# Designing an antibody Fv against a Microviridae nonstructural protein

A tyrosine on a helix sits at the heart of this site, ringed by antibody loops. It belongs to the target, a nonstructural protein from unclassified Microviridae.

Target sequence: MKLYAIKDKAMGFNSPFGANNNYHAQRMTADSMRDEKSLLSTHPEDYDLYELGEYDTDTGTIKPEVKFMNNLSDFKA

Starting Fv: VH: EVQLQQSGAELVRAGSSVKMSCKASGYTFTYKRMNWVKQRPGQGLEWIGYISPGNGEIKYNEKFKGKTTLTVDKSSSTAYMQLRSLTSEDSAVYFCARAYMTEKMFGLDYWGQGTTLTVSS VL: DIQMTQTTSSLSASLGDRVTISCRASQDGDLPVNWYQQKPDGTVSLLIYYTDELQSGVPSRFSGSGSGTDYSLTISNLEQEDIATYFCQQYFNNEFTFGGGTKLEIK

A model of the two together, with the target as the first chain:
Amino acid sequence: MKLYAIKDKAMGFNSPFGANNNYHAQRMTADSMRDEKSLLSTHPEDYDLYELGEYDTDTGTIKPEVKFMNNLSDFKA
Amino acid sequence: EVQLQQSGAELVRAGSSVKMSCKASGYTFTYKRMNWVKQRPGQGLEWIGYISPGNGEIKYNEKFKGKTTLTVDKSSSTAYMQLRSLTSEDSAVYFCARAYMTEKMFGLDYWGQGTTLTVSS
Amino acid sequence: DIQMTQTTSSLSASLGDRVTISCRASQDGDLPVNWYQQKPDGTVSLLIYYTDELQSGVPSRFSGSGSGTDYSLTISNLEQEDIATYFCQQYFNNEFTFGGGTKLEIK
Repeated sequence: MKLYAIKDKAMGFNSPFGANNNYHAQRMTADSMRDEKSLLSTHPEDYDLYELGEYDTDTGTIKPEVKFMNNLSDFKA
Repeated sequence: EVQLQQSGAELVRAGSSVKMSCKASGYTFTYKRMNWVKQRPGQGLEWIGYISPGNGEIKYNEKFKGKTTLTVDKSSSTAYMQLRSLTSEDSAVYFCARAYMTEKMFGLDYWGQGTTLTVSS
Repeated sequence: DIQMTQTTSSLSASLGDRVTISCRASQDGDLPVNWYQQKPDGTVSLLIYYTDELQSGVPSRFSGSGSGTDYSLTISNLEQEDIATYFCQQYFNNEFTFGGGTKLEIK
């Protein structure tokens, strides 16, 4: 299972979330922007999506690998 | 409404460089990644890379790293692709295409008309 | 890395026929497939997204299906304007990967 988070450039990383892969994480992020009045939607340039690493569900270990993926303006309709 | 207008055909000598353009209109340029796609004569489509005009973030297909430089001019809503050290293998049609990335789809929803590049020896 | 394979490079059919174009992904990544149409004049357009959703303005005779590694595009009443090359595509890790294309001709 892979872990992700939205980073507020001013405030830091939000709570992590899991997704099957990078595509699903990107879609979940785009879906969260459907509220056109949210800060994610009105100021998308202030937020970045990051991959954080992998979570091994058999051992409970996390392999960290922090990678930038998207600025949220990429998902603006 | 949405239009991607590409620069005209180029005939250049091997070893030189070329820079082609893609002018966007009908949408907010900084909200959509601009992608570039290569098509050699009689062959399929090959993704080159993208640039995000809003923050300048770039990703290249590994095959095109070192060959290609992507830039944008936000004030003119224009994306550019430069190809260097040209060989006959670079003779192709080059497309720009806009990425549409919402919860409903991730795809290339609008394409430019293509720029034909011919590299002579 | 993702590879998309269209084993049929060209295909001939008669007007009114039902035509199916196949595409195979190298991995079952739980990823949808898009389809693009390239007309003989070189113009490219998005036809189908998310495996089976029609892009705005696309005639209902086009349909997409598939899951896992096997995907298809179907044209249910072939018309002259459907002469084109059709490409499947997957998006993953900020990259677009295309199939080799299937050229459709009317005999």

Every structure here, and every verdict on whether binding rises, falls or holds, is computed rather than measured. Numbering runs sequentially along each chain; residues marked heavy or light are the binder's.

## 1. Heavy T30Y + F106A

Our calculations indicate that heavy T30Y + F106A strongly disfavors complex formation. Heavy T30 only grazes target S73, whereas heavy F106, in CDR-H3, rests against target Y23, Q26, R27 and F75. The variant cannot be placed reliably. Losing the ring is a plausible cause, though the changes are not separated.

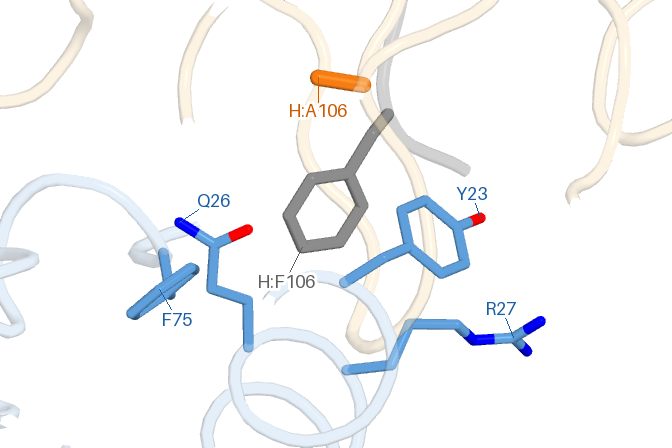
Heavy F106A on the earlier pose near target Y23, Q26, R27 and F75, with the old side chain gray, the new orange and the target blue. Here and below, any dashes link polar atoms that lie close in one sampled model; the text counts only contacts that most of the models share.

## 2. Light Y91F

Should the binder carry light Y91F, its predicted affinity rises sharply. Both rings lie against target Y23, so the contacts alone do not explain the gain. Perhaps removing the hydroxyl avoids burying an unpartnered polar group. This becomes the best design so far.

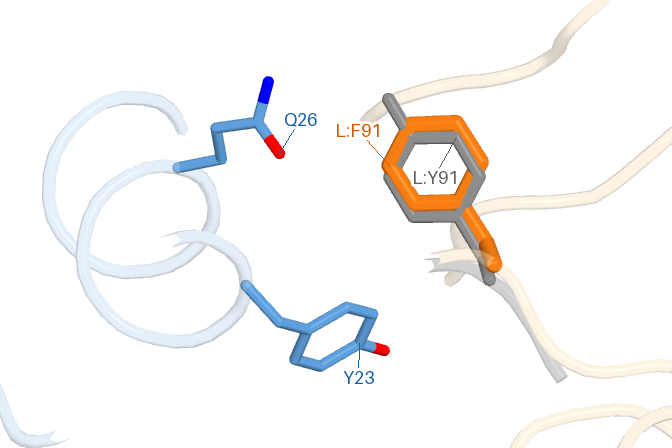
Light Y91F beside target Y23 and Q26.

## 3. Heavy M101L + light G29D

Consider heavy M101L + light G29D, which tends to leave modelled binding alone. Leucine keeps methionine's hydrophobic contact with target F75, and light D29 keeps the backbone hydrogen bond to target N21. Elsewhere, light N94 gains a bond to target N70 while heavy S52 loses one to target D74. Neither change is kept.

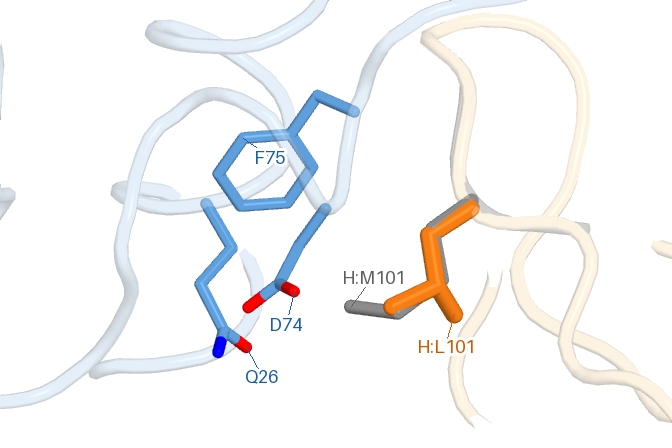
Heavy M101L near target Q26, D74 and F75.

## 4. Heavy Y100R

In terms of predicted binding, heavy Y100R puts the binder on par with the best design so far. Neither side chain touches the target consistently. Heavy E103 loses contact with target D31 and R34, while heavy R33 gains a hydrogen bond to the target M69 backbone. Tyrosine stays.

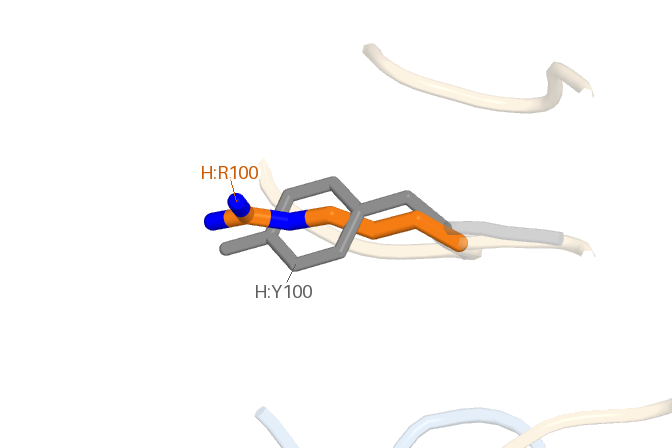
Heavy Y100R, with no target residue close enough to draw.

## 5. Heavy F106L

Our calculations indicate that heavy F106L strongly disfavors the complex. Leucine still reaches target Y23 but loses Q26, R27 and F75. Being hydrophobic is apparently not enough: this hollow seems to need a broad, flat ring. Phenylalanine stays.

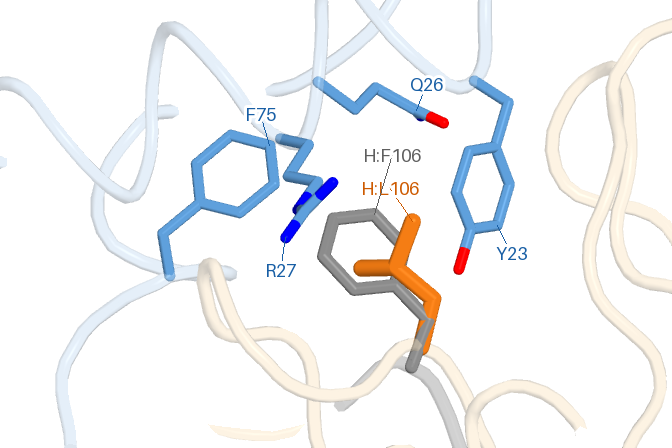
Heavy F106L among target Y23, Q26, R27 and F75.

## 6. Light Y50W

Should the binder carry light Y50W, its expected affinity falls. Tyrosine in CDR-L2 leans on target R27, and tryptophan touches both R27 and Y23. More contact need not mean a better fit; the larger ring may sit awkwardly, and it lacks tyrosine's hydrogen-bonding hydroxyl. The change is dropped.

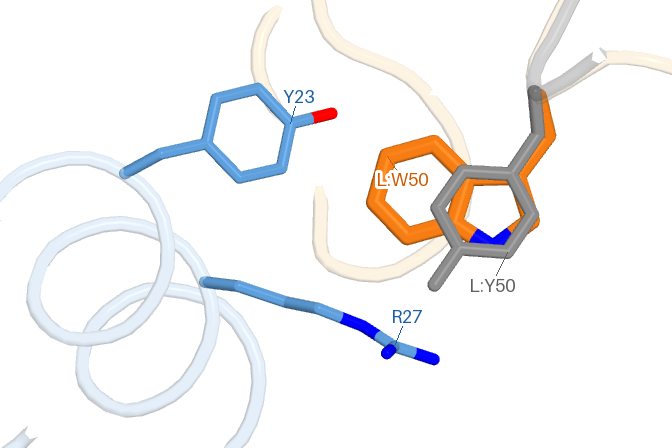
Light Y50W beside target Y23 and R27.

## 7. Light N93A + N94D

Consider light N93A + N94D, which greatly worsens modelled binding. In CDR-L3, N93 hydrogen-bonds to target N22, and N94 to target Q26 and the M69 backbone. No dependable binding arrangement emerges for the variant. Neither replacement side chain can donate a hydrogen bond, so either could be responsible. Both asparagines stay.

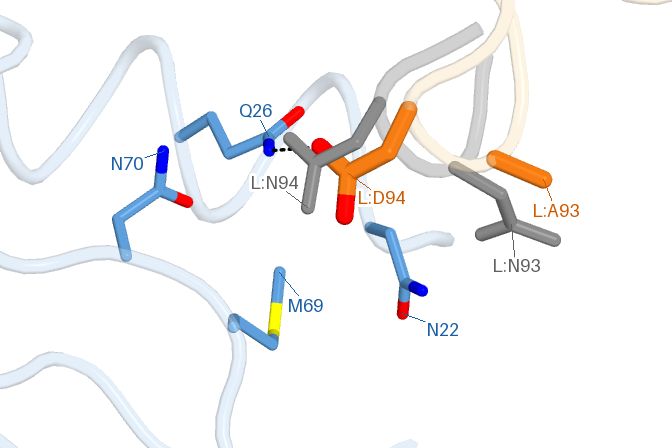
Light N93A + N94D near target N22, Q26, M69 and N70.

## 8. Heavy R33H + F106G

In terms of predicted binding, heavy R33H + F106G makes the binder far inferior to the best design so far. Histidine is shorter than arginine and usually neutral, a poor substitute in the salt bridge to target D74. Glycine removes the ring that spans target Y23 to F75. The variant's placement is uncertain, and both changes are discarded.

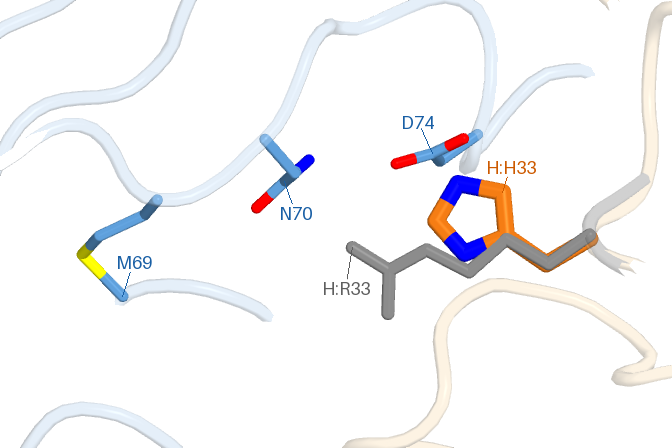
Heavy R33H on the earlier pose near target M69, N70 and D74.

## 9. Heavy Y31P + light L31W

Our calculations indicate that heavy Y31P + light L31W strongly disfavors association. Heavy Y31 lies along target K76, and light L31 against target Y23; the variant yields no trustworthy complex. Proline may distort CDR-H1, or tryptophan may crowd CDR-L1. Neither is kept.

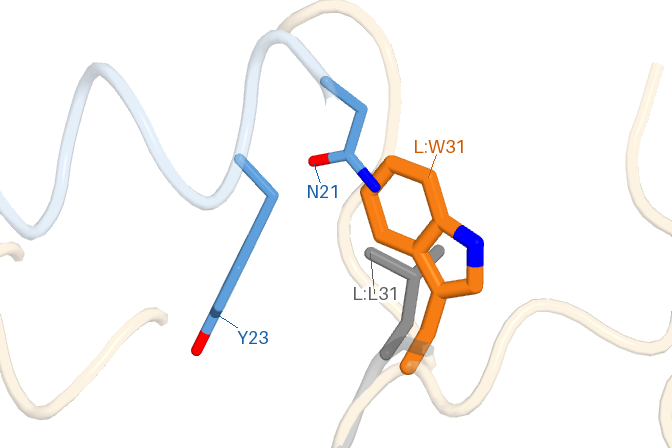
Light L31W on the earlier pose near target N21 and Y23.

## 10. Heavy T102L + light D30Y

Should the binder carry heavy T102L + light D30Y, its predicted affinity drops steeply. Heavy T102 brushes target A30 and F75, while light D30 hydrogen-bonds to target H24 through both backbone and side chain. The variant's position is unresolved. Losing aspartate's bond may matter, but so may leucine's bulk, and both changes are dropped.

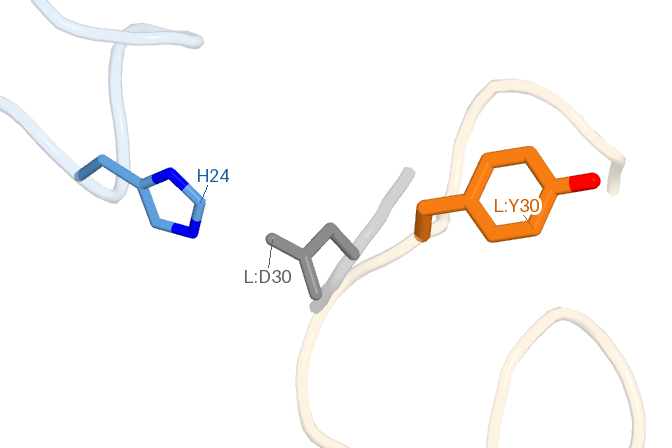
Light D30Y beside target H24.

## 11. Heavy N55T

Consider heavy N55T, which leaves modelled binding about the same. Asparagine in CDR-H2 skims target N71, and threonine settles more firmly against it. This peripheral contact seems to add little, and asparagine stays.

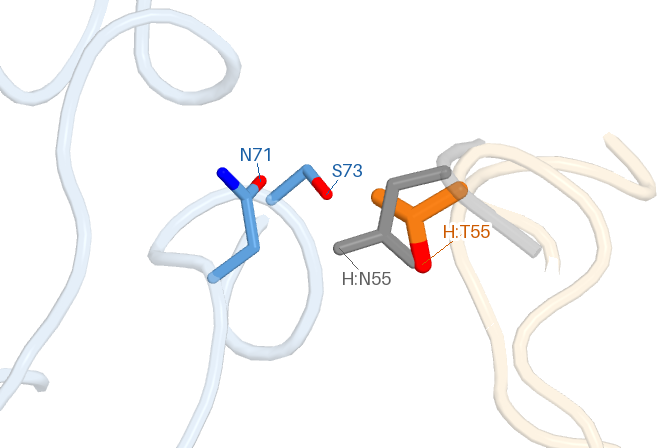
Heavy N55T near target N71 and S73.

## 12. Heavy R33S

In terms of predicted binding, heavy R33S makes the binder inferior to the best design so far. Short, uncharged serine loses the salt bridge to target D74 and has no lasting target contact. Gains elsewhere, at target N70 and N71, apparently cannot replace that charge pair. Arginine stays.

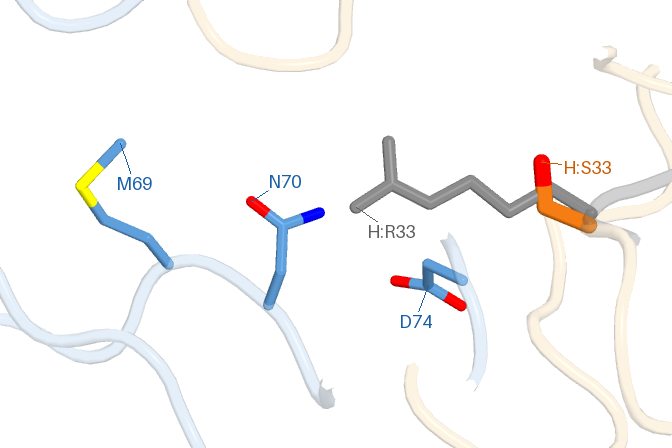
Heavy R33S near target M69, N70 and D74.

## 13. Light L31Y

Our calculations indicate that light L31Y strongly disfavors complex formation. Tyrosine keeps leucine's contact with target Y23 and adds N21, but its neighbors suffer. Light G29 and D30 lose their backbone hydrogen bonds to target N21 and H24, and light F92 loses contact with N21. The ring probably pushes CDR-L1 out of position, so leucine stays.

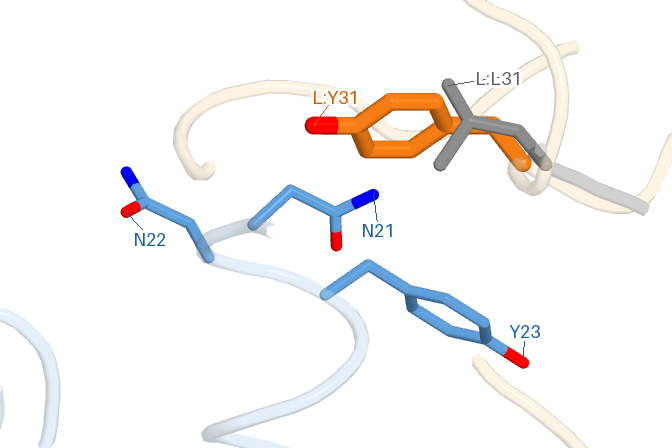
Light L31Y beside target N21, N22 and Y23.

## 14. Heavy S52R + E57D

Should the binder carry heavy S52R + E57D, its predicted affinity rises. Where serine hydrogen-bonds to target D74, arginine forms a salt bridge and also lies against target N71. The shorter heavy D57 largely withdraws from target F68, and light N94 gains a bond to target N70. The charge pair is a likely contributor, though neither change is tested alone. Both join light Y91F in the best design so far.

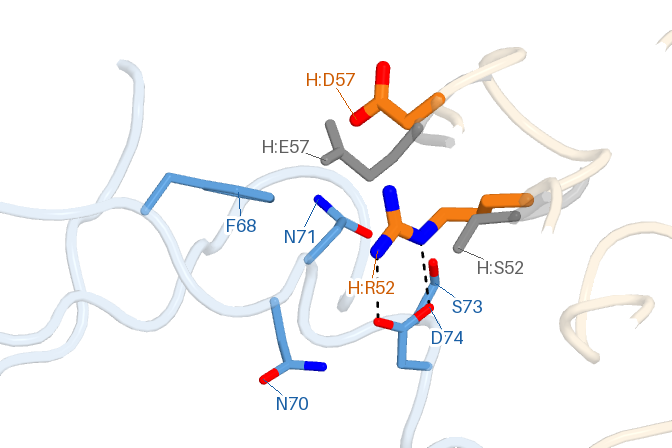
Heavy S52R + E57D near target F68, N71 and D74.

## 15. Heavy Y100R

Consider heavy Y100R on this updated background, where it greatly worsens modelled binding. Again, neither side chain holds a target contact, so the contacts offer no explanation. The same change is neutral in variant 4, which suggests that its effect depends on the surrounding sequence. Tyrosine stays.

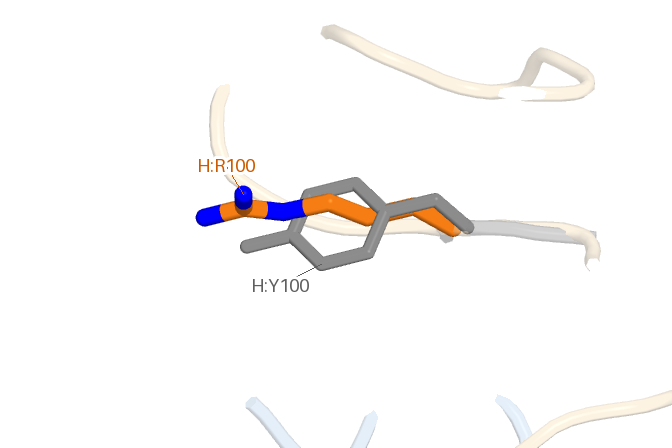
Heavy Y100R, again with no target residue near enough to draw.

## 16. Heavy Y31R

In terms of predicted binding, heavy Y31R makes the binder far inferior to the best design so far. Tyrosine lies along target K76, whereas arginine only grazes S73, K76 and A77. Heavy K32 loses its bond to the target A77 backbone, and heavy R52 its contact with target N71. A positive charge probably suits this lysine poorly, and the change is dropped.

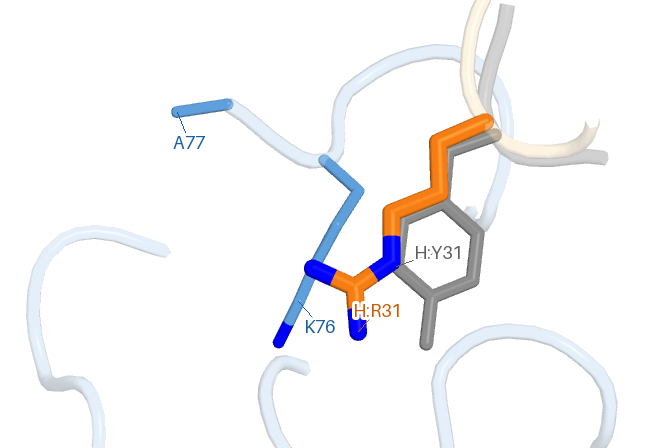
Heavy Y31R near target K76 and A77.

## 17. Heavy I58T

Our calculations indicate that heavy I58T is neutral toward complex formation. Neither residue engages the target steadily, which may be why a more polar side chain is tolerated. Isoleucine stays.

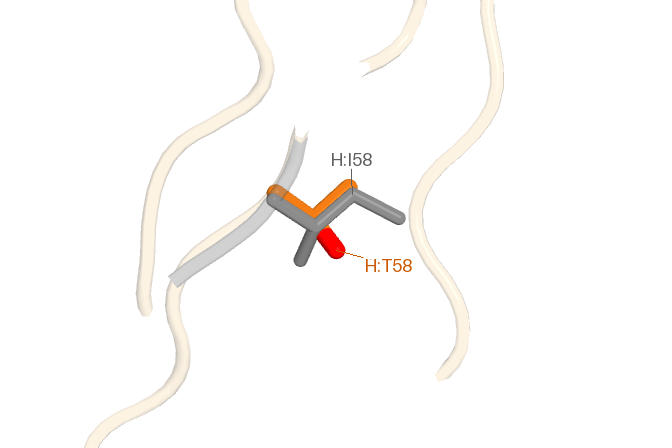
Heavy I58T, with no target residue close enough to draw.

## 18. Heavy Y31R + light G29D

Should the binder carry heavy Y31R + light G29D, its expected affinity falls. Arginine again only skims target S73 and K76, and heavy K32 again loses its bond to target A77. Light D29 preserves the backbone bond to target N21. The loss is milder than with heavy Y31R alone, for no clear reason, and neither change is kept.

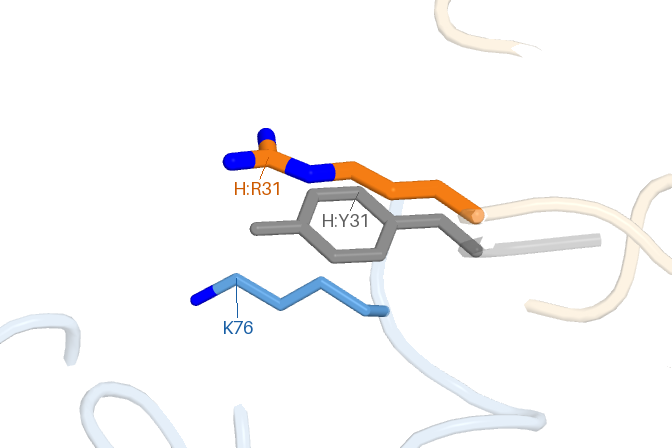
Heavy Y31R beside target K76.

## What this target wants

The best design overall carries light Y91F and heavy S52R + E57D. It is predicted to bind far better than the start, with moderate confidence in the modelled interface.

Final Fv: VH: EVQLQQSGAELVRAGSSVKMSCKASGYTFTYKRMNWVKQRPGQGLEWIGYIRPGNGDIKYNEKFKGKTTLTVDKSSSTAYMQLRSLTSEDSAVYFCARAYMTEKMFGLDYWGQGTTLTVSS VL: DIQMTQTTSSLSASLGDRVTISCRASQDGDLPVNWYQQKPDGTVSLLIYYTDELQSGVPSRFSGSGSGTDYSLTISNLEQEDIATYFCQQFFNNEFTFGGGTKLEIK

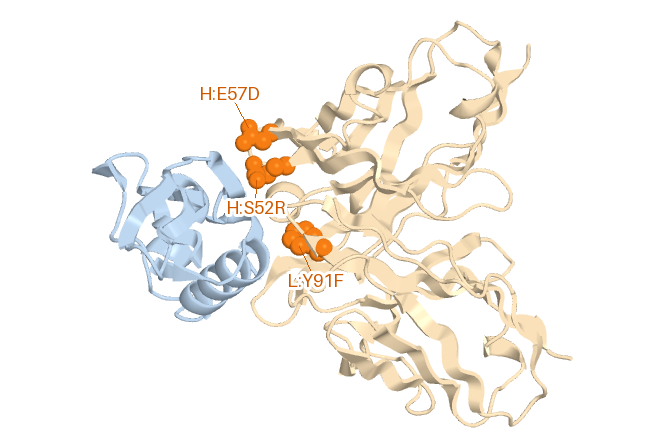
The final complex, target pale blue and binder pale orange, with changed side chains as orange spheres.

Around target Y23, the predictions favor a close hydrophobic fit: phenylalanine at heavy 106 and light 91, and leucine at light 31. They favor arginine at heavy 33, and probably heavy 52, facing target D74, with tyrosines at light 50 against target R27 and heavy 31 against target K76.

Less certainly, since they change only in pairs, the predictions favor keeping light D30 for target H24 and light N93 and N94 for target N22, Q26 and M69.

They argue against shrinking heavy 106, enlarging light 31 or 50, and placing arginine at heavy 31. Heavy 55 and 58 tolerate threonine, but heavy 100 warns that even a position without target contacts can become sensitive as the design changes.